A histidine sits on an exposed strand of our target, a probable molybdenum cofactor guanylyltransferase from an unclassified Oribacterium. Two glutamates, a valine and a serine follow it, and a 63-residue minibinder lies alongside. Every structure and outcome we will see is a computed prediction, with no assay behind it.

Here is the target: MIDYSAIILAGGKSSRMGRKKAELSFSGKTFLEILTDKLEALEISDILLSGYECNDKRLRSVNDIYKNKGPLGGVHACLGEVKYPHALVLAEDAPFIPDEFLKELIKCHSEGQQQITVTVCNGNLQPLVGIYDKSLYEDCEKLLSEERANLMKLIKSTCHEEVSFTGDELLIRGCNTPEEFERMSGSFKII

And here is the starting binder: QEIRESFPREEYRTGDSDRFIREALAAARRSGFPPLVIVRARFEIDGGRVTLTVRFVPEDELR

Here is the predicted structure of the unmutated complex.
């Protein structure tokens, strides 16, 4: 048993796929189903969903307390509801993050003393692939009172660790266009 | 291998910490080290200072 909850961020401005994300699938599963299956395989059973309501009993939807605040608002509301001290945060539009990398993030965070462990890919922070501690709830709330608050500001003002991902960045960044989805389908194979 | 650097918090910004890391990597290459890749970077904020611990490996040791 690991002391981790998960937060799937499903709302906001992230996707430009031309069709609703719920209509996209890979190997007969929606992106949300793929992510949920991954989280269960990591032995994470407390899974919160931000920005979307669904009928999957493995997920519990949490509404933002401070509306229209982007991903920071979703993380804030969910951190108030998670059952465990550490929350793995993922975006719905990036279901193909390698399981081994998620295990690496968890290992790094569990061995360290930081409240945040976050992915870096090609020199760029990936705030929506990271671990945020429940203890950040009040820090998030304080930031939400500021103009232009976001997860990047939370990270830069908090003791944190950055873990590098050296694979194909589409696995971390997610698919933003139908063309990227087709390319990813060709390079990612599940056996 | 790790490098540990400390700098004033007011100098810490998105992108500014990368300058210190780039300078360290450049110095290593001038000294004959093989290309190094950052695998982890830890940022500790204490009062007015930020301490940065960066873990490198040679590129040929990555999977």
């Amino acid at each position: 048993m690991i002391d981790y909850s998960a937060i799937i961020l499903a709302g906001g401005k992230s996707s430009r796929m031309g069709r609703k994300k719920a209509e996209l699938s890979f190997s007969g599963k929606t992106f949300l189903e793929i992510l949920t299956d991954k989280l269960e395989a990591l032995e994470i059973s407390d899974i919160l969903l931000s920005g979307y309501e669904c009928n999957d009993k493995r997920l519990r939807s949490v509404n933002d307390i401070y509306k229209n605040k982007g991903p920071l608002g979703g993380v804030h509301a969910c951190l108030g509801e998670v059952k465990y001290p550490h929350a793995l945060v993922l975006a719905e539009d990036a279901p193909f993050i390698p399981d081994e990398f998620l295990k690496e993030l968890i290992k790094c965070h569990s061995e360290g003393q930081q409240q945040i462990t976050v992915t870096v890919c090609n020199g760029n922070l990936q705030p929506l692939v990271g671990i945020y501690d429940k203890s950040l709830y009040e820090d998030c709330e304080k930031l939400l009172s500021e103009e232009r608050a976001n997860l990047m500001k939370l990270i830069k003002s908090t003791c944190h660790e950055e873990v590098s991902f050296t694979g194909d960045e589409l696995l971390i960044r997610g698919c933003n266009t139908p063309e990227e989805f087709e390319r990813m389908s060709g390079s990612f194979k599940i056996i | 291998q790790e490098i540990r650097e400390s700098f004033p918090r007011e100098e810490y910004r998105t992108g500014d910490s990368d300058r210190f890391i780039r300078e360290a990597l450049a110095a290593a290459r001038r000294s004959g080290f093989p290309p190094l890749v950052i695998v982890r970077a830890r940022f500790e904020i204490d009062g007015g200072r930020v301490t940065l611990t960066v873990r490198f490996v040679p590129e040929d040791e990555l999977r």

The binder's second strand pairs with the target's, backbone to backbone: Val39 with Ser164, Ala41 with Glu162, and Phe43 with His160. Throughout, residues numbered above 100 are the target's, and the rest are the binder's. Each round is compared with the parent sequence, meaning the best design so far.

We begin with Y12Q/F43S. Tyr12, in the binder's first helix, rests against Lys156, while the Phe43 ring lies on His160 and Glu162. The pair is predicted to hurt binding badly, and the model cannot place the variant with confidence. Trading two rings for smaller polar groups probably removes too much packing surface, though we cannot divide the blame.

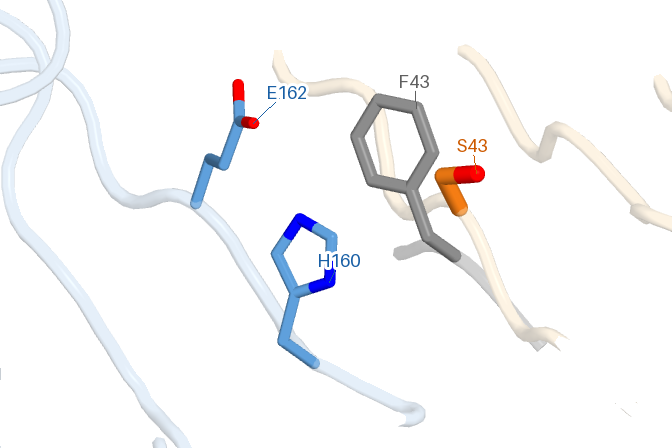
F43S near His160 and Glu162, overlaid on the parent's pose, with the old side chain gray, the new one orange and target residues blue. In every panel, a dashed line is a polar contact in that particular model; only those that persist from model to model count as bonds in the text.

Next is A41H/I45N. Ala41 pairs with Glu162, and Ile45, farther along the strand, leans on Ser157 and Thr158. Of the two sequences, the parent is by far the better predicted binder, and the variant has no reliable pose. Histidine may crowd the pairing, or asparagine may be a poor substitute for a greasy contact.

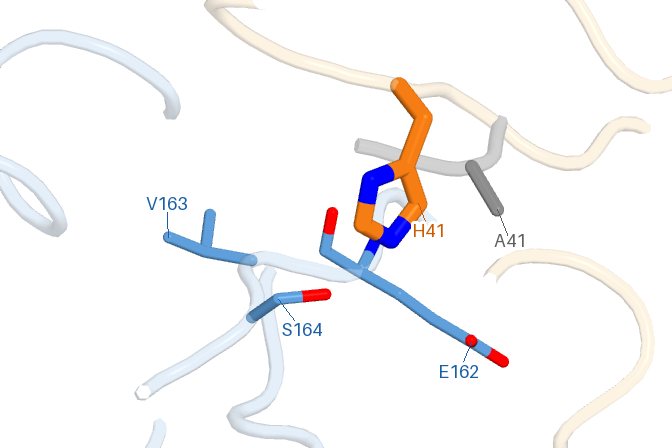
A41H with the target's Glu162, Val163 and Ser164.

Y12W/F43S returns to the rings that touch Lys156 and His160. Introducing it sharply lowers the expected affinity, again leaving no trustworthy complex. Keeping an aromatic at 12 does not rescue the design, which casts suspicion on the serine shared with round one.

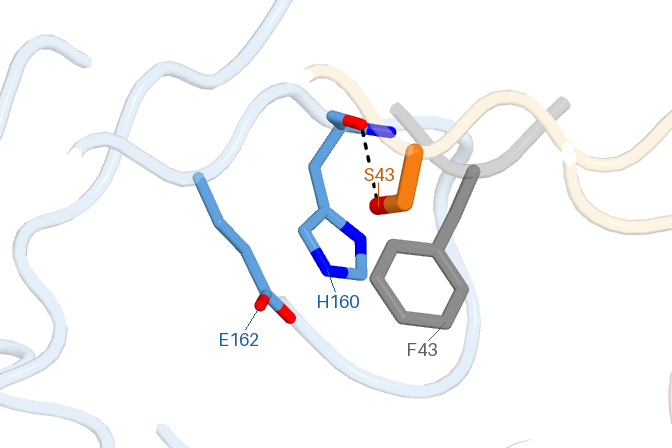
F43S beside the target's His160 and Glu162.

F43M/E44Q changes the ring over His160 and its neighbor, which only grazes Cys159. According to the prediction, the binder becomes much worse at holding the target, and its placement is uncertain. Methionine is hydrophobic but flexible, so the flat shape of phenylalanine may matter, although the glutamine could contribute.

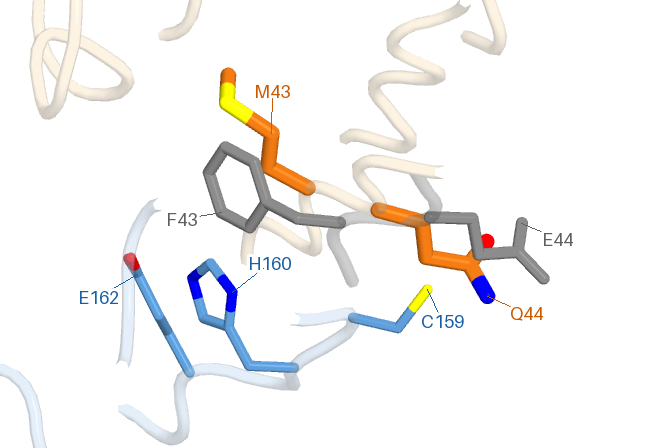
F43M/E44Q overlaid on the parent's pose, near Cys159, His160 and Glu162.

Now take R42T/F43K. Arg42 lies against Gln114 and Glu161, on the opposite face of the strand from Phe43. In the model these edits do great harm to binding, and no convincing pose emerges. Lysine could in principle pair with Glu162, but that apparently cannot make up for losing the ring and the arginine together.

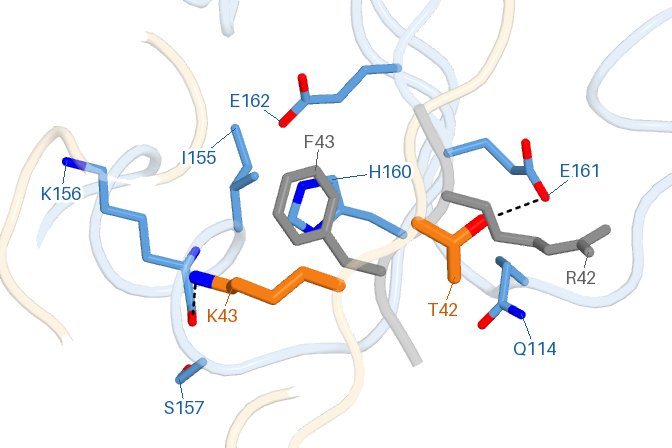
R42T/F43K with target residues including Gln114, His160, Glu161 and Glu162.

Round six is D16S/V39D. Asp16, in a loop, has no lasting target contact, and Val39 pairs with Ser164. Between parent and variant, the better predicted binder is the variant, so it becomes our parent sequence. Asp39 keeps the backbone bonding, which does not require a valine side chain, and the binder's Leu62 now settles against Thr166. That added contact may help, but neither edit can be credited alone.

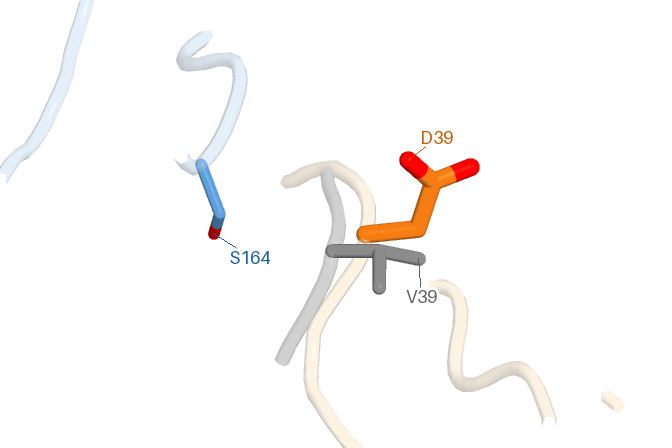
V39D opposite the target's Ser164.

A41G/L62F alters the partner of Glu162 and the leucine resting on Thr166. With both introduced, computed affinity falls steeply, and the model finds no dependable arrangement. Glycine may loosen the strand, or phenylalanine may fit poorly where leucine sat.

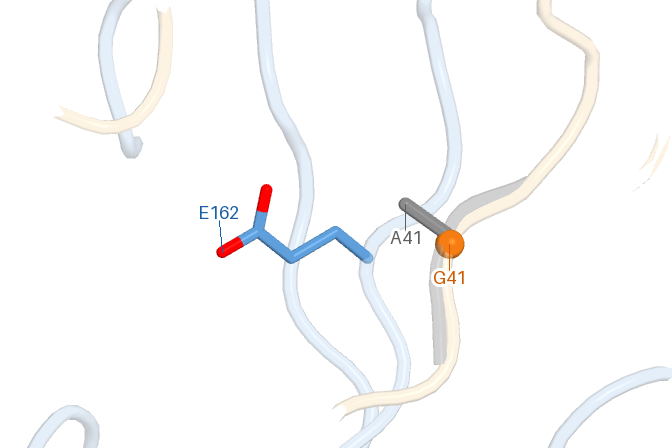
A41G opposite the target's Glu162.

Then comes R9L/A41K. Arg9, in the first helix, just brushes Ser157, and Ala41 meets Glu162 through its backbone. The prediction makes this binder about as good at holding the target, so the parent stays. Leu9 has no steady contact, while Lys41 keeps the pairing, packs against Glu162 and forms a salt bridge with it. An exposed ion pair may gain little over contact with water, or the two edits may offset each other.

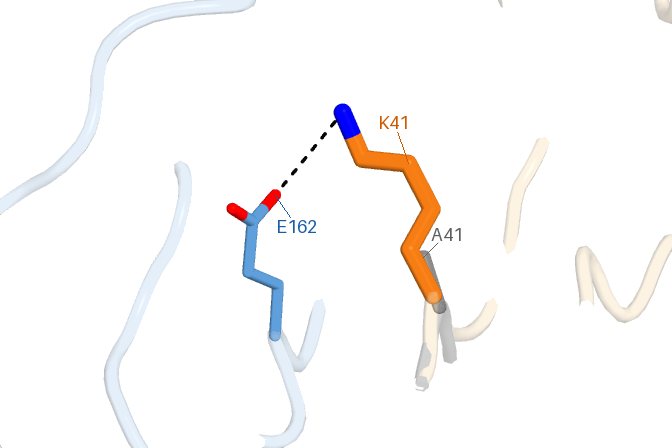
A41K alongside the target's Glu162.

In G15H/I38P, the loop residue Gly15 has no persistent contact, and Ile38 makes a backbone hydrogen bond to Ser164. When binding is modelled, the pair helps, and we carry both edits forward. Pro38 retains the bond to Ser164. His15 and Tyr12 each gain a hydrogen bond to Lys156 involving the backbone, Tyr12 packs against His160, and Ser17 hydrogen-bonds to Glu162. Replacing glycine and adding proline both restrict the chain, which may help seat this second patch beside the strand.

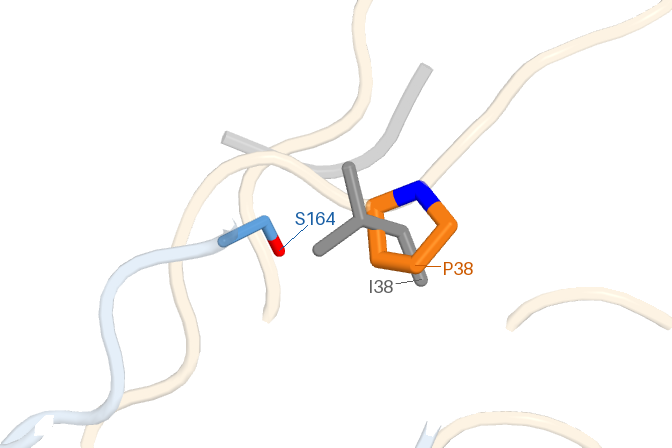
I38P next to the target's Ser164.

Round ten tries S6E/I45L. Ser6, in the first strand, makes no regular contact with the target, while Ile45 touches Ser157 and Thr158. Of the two designs, the variant is expected to bind better, and it takes over as parent. Glu6 still has no steady contact, but Leu45 adds Cys159 to its partners, and Arg42 regains its packing on Gln114. Leucine branches farther from the backbone and may fit this spot better, though it is not tested alone.

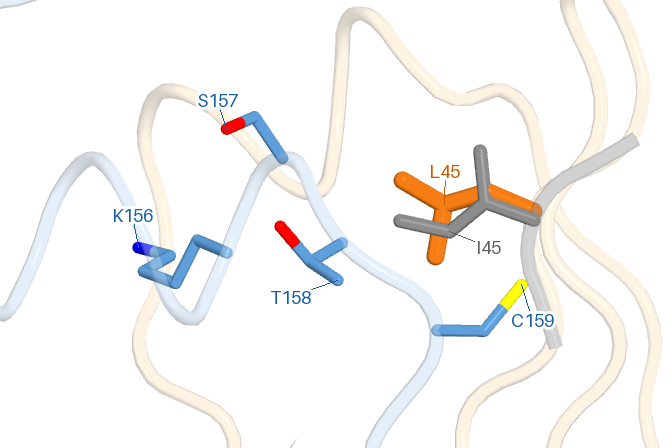
I45L among the target's Lys156, Ser157, Thr158 and Cys159.

P38S/A41K changes two residues whose backbones bond to Ser164 and Glu162. Introducing them greatly reduces predicted affinity. Lys41 forms its salt bridge again, but Ser38 hardly reaches Ser164, Tyr12 and His15 lose their bonds to Lys156, and Tyr12 slips off His160. Since lysine was tolerated earlier, losing proline is a plausible cause, although the parent has changed in the meantime.

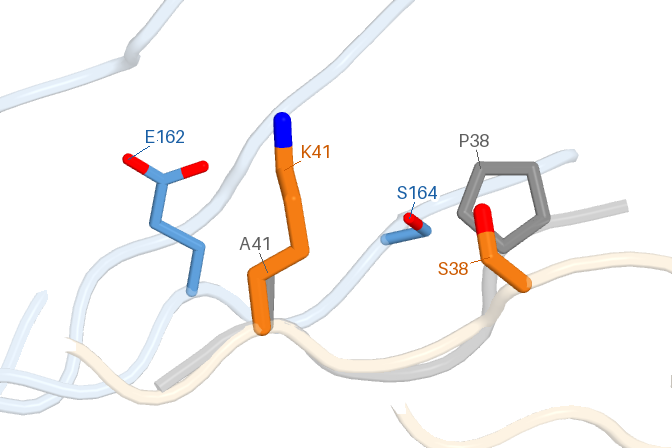
P38S/A41K with the target's Glu162 and Ser164.

A41I/F43L puts branched hydrophobic side chains at the positions paired with Glu162 and His160. By the prediction, this binder holds the target far less well, and it cannot be positioned with any certainty. Like methionine, leucine may be unable to stand in for a flat ring, and isoleucine could add crowding.

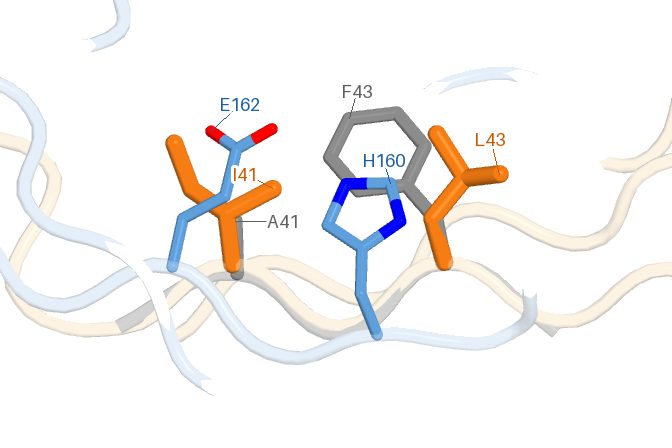
A41I/F43L across from the target's His160 and Glu162.

With H15R/F43W, we change the loop residue bonded to Lys156 and the ring lying on His160 and Glu162. The computed effect on binding is severely harmful. Trp43 keeps the pairing and packing and even adds a hydrogen bond to Glu162, while Arg40 and Ala41 gain packing on Val163 and Glu162. But Arg15 has no stable contact, and Tyr12 loses its bond to Lys156 and its hold on His160. The strand's gains seem to come at the second patch's expense.

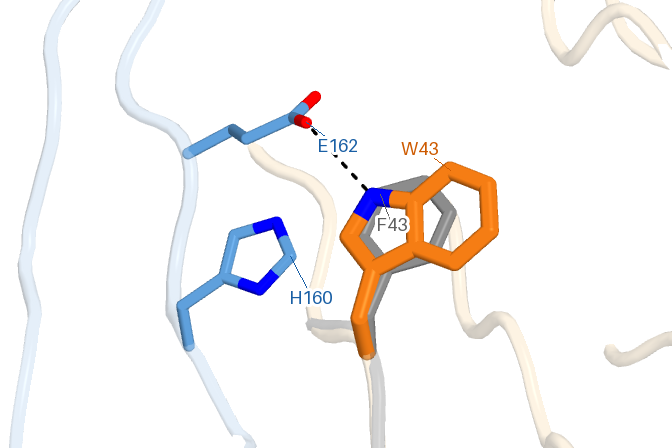
F43W against the target's His160 and Glu162.

H15L/A41K again edits the partners of Lys156 and Glu162. Here the parent is much the stronger predicted binder. Leu15 makes no lasting contact, and Lys41 keeps only its backbone pairing. Tyr12 loses its bond to Lys156 and its packing on His160, and Ser17 lets go of Glu162. His15 may help organize this patch, though Lys41 could also disturb it.

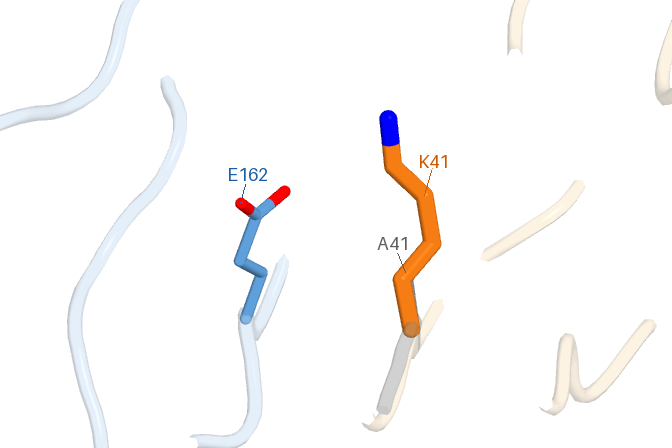
A41K facing the target's Glu162.

Consider R13D/A41H. Arg13, in the first helix, lightly touches Lys156, and Ala41 is still paired with Glu162. These edits bring a large drop in modelled affinity, with no credible pose. An acid near Lys156 looks attractive, but aspartate is a poor helix former. Both variants carrying His41 have also lost their pose, so that edit is suspect.

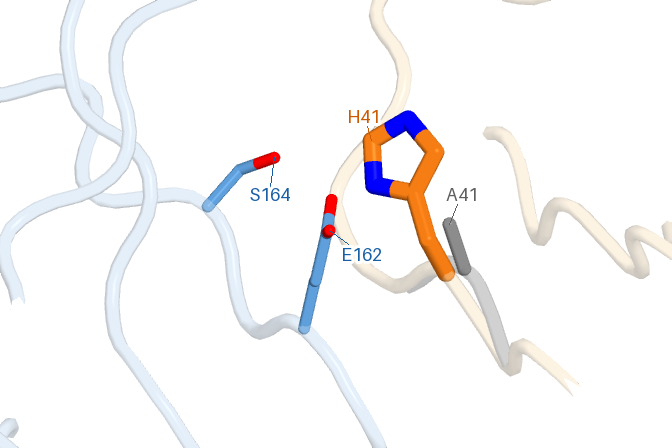
A41H near the target's Glu162 and Ser164.

Q1M/F43W combines a terminal residue that has no steady target contact with the ring on His160 and Glu162. The prediction is a binder far worse at holding the target. Met1 stays clear of the interface, Trp43 again hydrogen-bonds to Glu162, and Arg42 gains a salt bridge with Glu161. Yet Tyr12 once more loses its bond to Lys156 and its contacts with His160. With the other edit so peripheral, the likely explanation is that the larger ring displaces Tyr12.

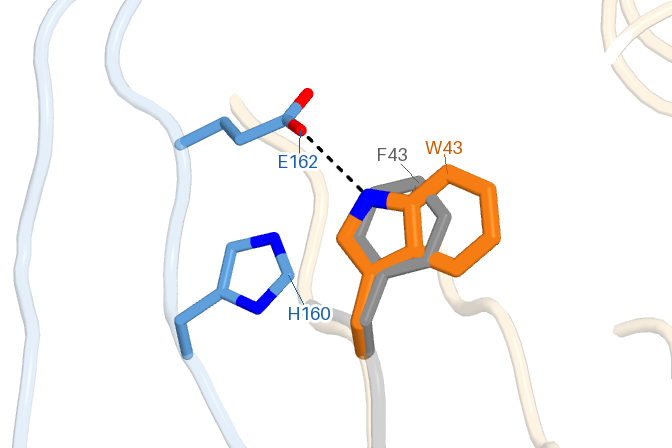
F43W with the target's His160 and Glu162.

Round seventeen is D18N/F43W. Asp18, in the second helix, rests on Gly123, and Phe43 covers His160 and Glu162. This pair is predicted to damage binding heavily. Asn18 loses the Gly123 contact, and although Trp43 makes its extra hydrogen bond, Tyr12 and His15 lose their bonds to Lys156, and Ser17 its bond to Glu162. All three tryptophan variants disrupt the second patch, which suggests that the indole is too large here.

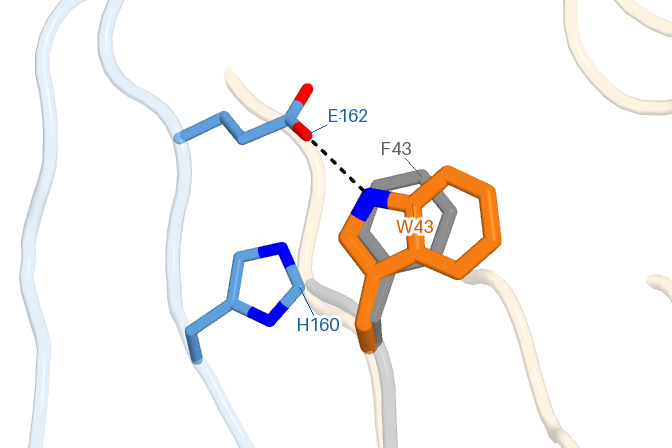
F43W shown with His160 and Glu162 of the target.

The best design overall is therefore the one from round ten, carrying S6E/G15H/D16S/I38P/V39D/I45L. It is predicted to bind far better than the starting design, with a confidently modelled interface.

Here is its sequence: QEIREEFPREEYRTHSSDRFIREALAAARRSGFPPLVPDRARFELDGGRVTLTVRFVPEDELR

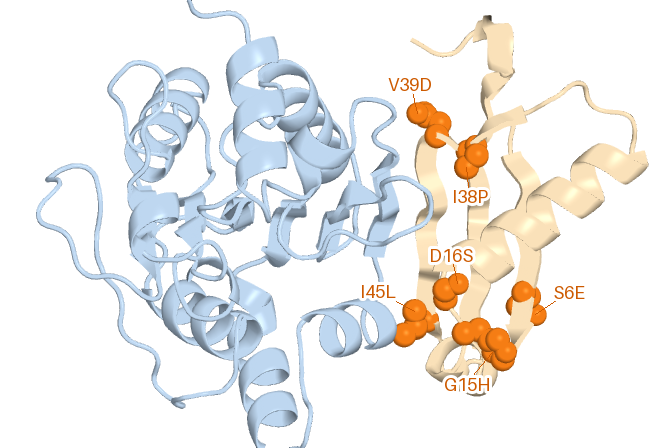
The final complex, with the target pale blue, the binder pale orange and the side chains changed from the start as orange spheres.

So what does this target want? The predictions favor a strand that pairs with Ser164, Glu162 and His160 through binder positions 39, 41 and 43. Phenylalanine is preferred at 43, since every variant with a smaller, more flexible, charged or larger side chain there fares much worse. Alanine suits 41, where lysine is at best neutral and glycine, histidine and isoleucine appear only in poor variants. Aspartate is accepted at 39, despite the like charge of Glu104 nearby. Around that pairing, the favored design has proline at 38, long arginine side chains at 40 and 42 against Cys108, Gln114 and Glu161, and hydrophobic leucines at 45 and 62.

The predictions also favor a second patch, with the Tyr12 ring on Lys156 and His160, His15 bonded to Lys156, the Ser17 contact with Glu162, and Asp18 against Gly123. Because edits come in pairs, these individual preferences remain inferences. What the models most consistently advise against is replacing Phe43, or gaining a hydrogen bond or salt bridge along the strand while that second patch comes loose.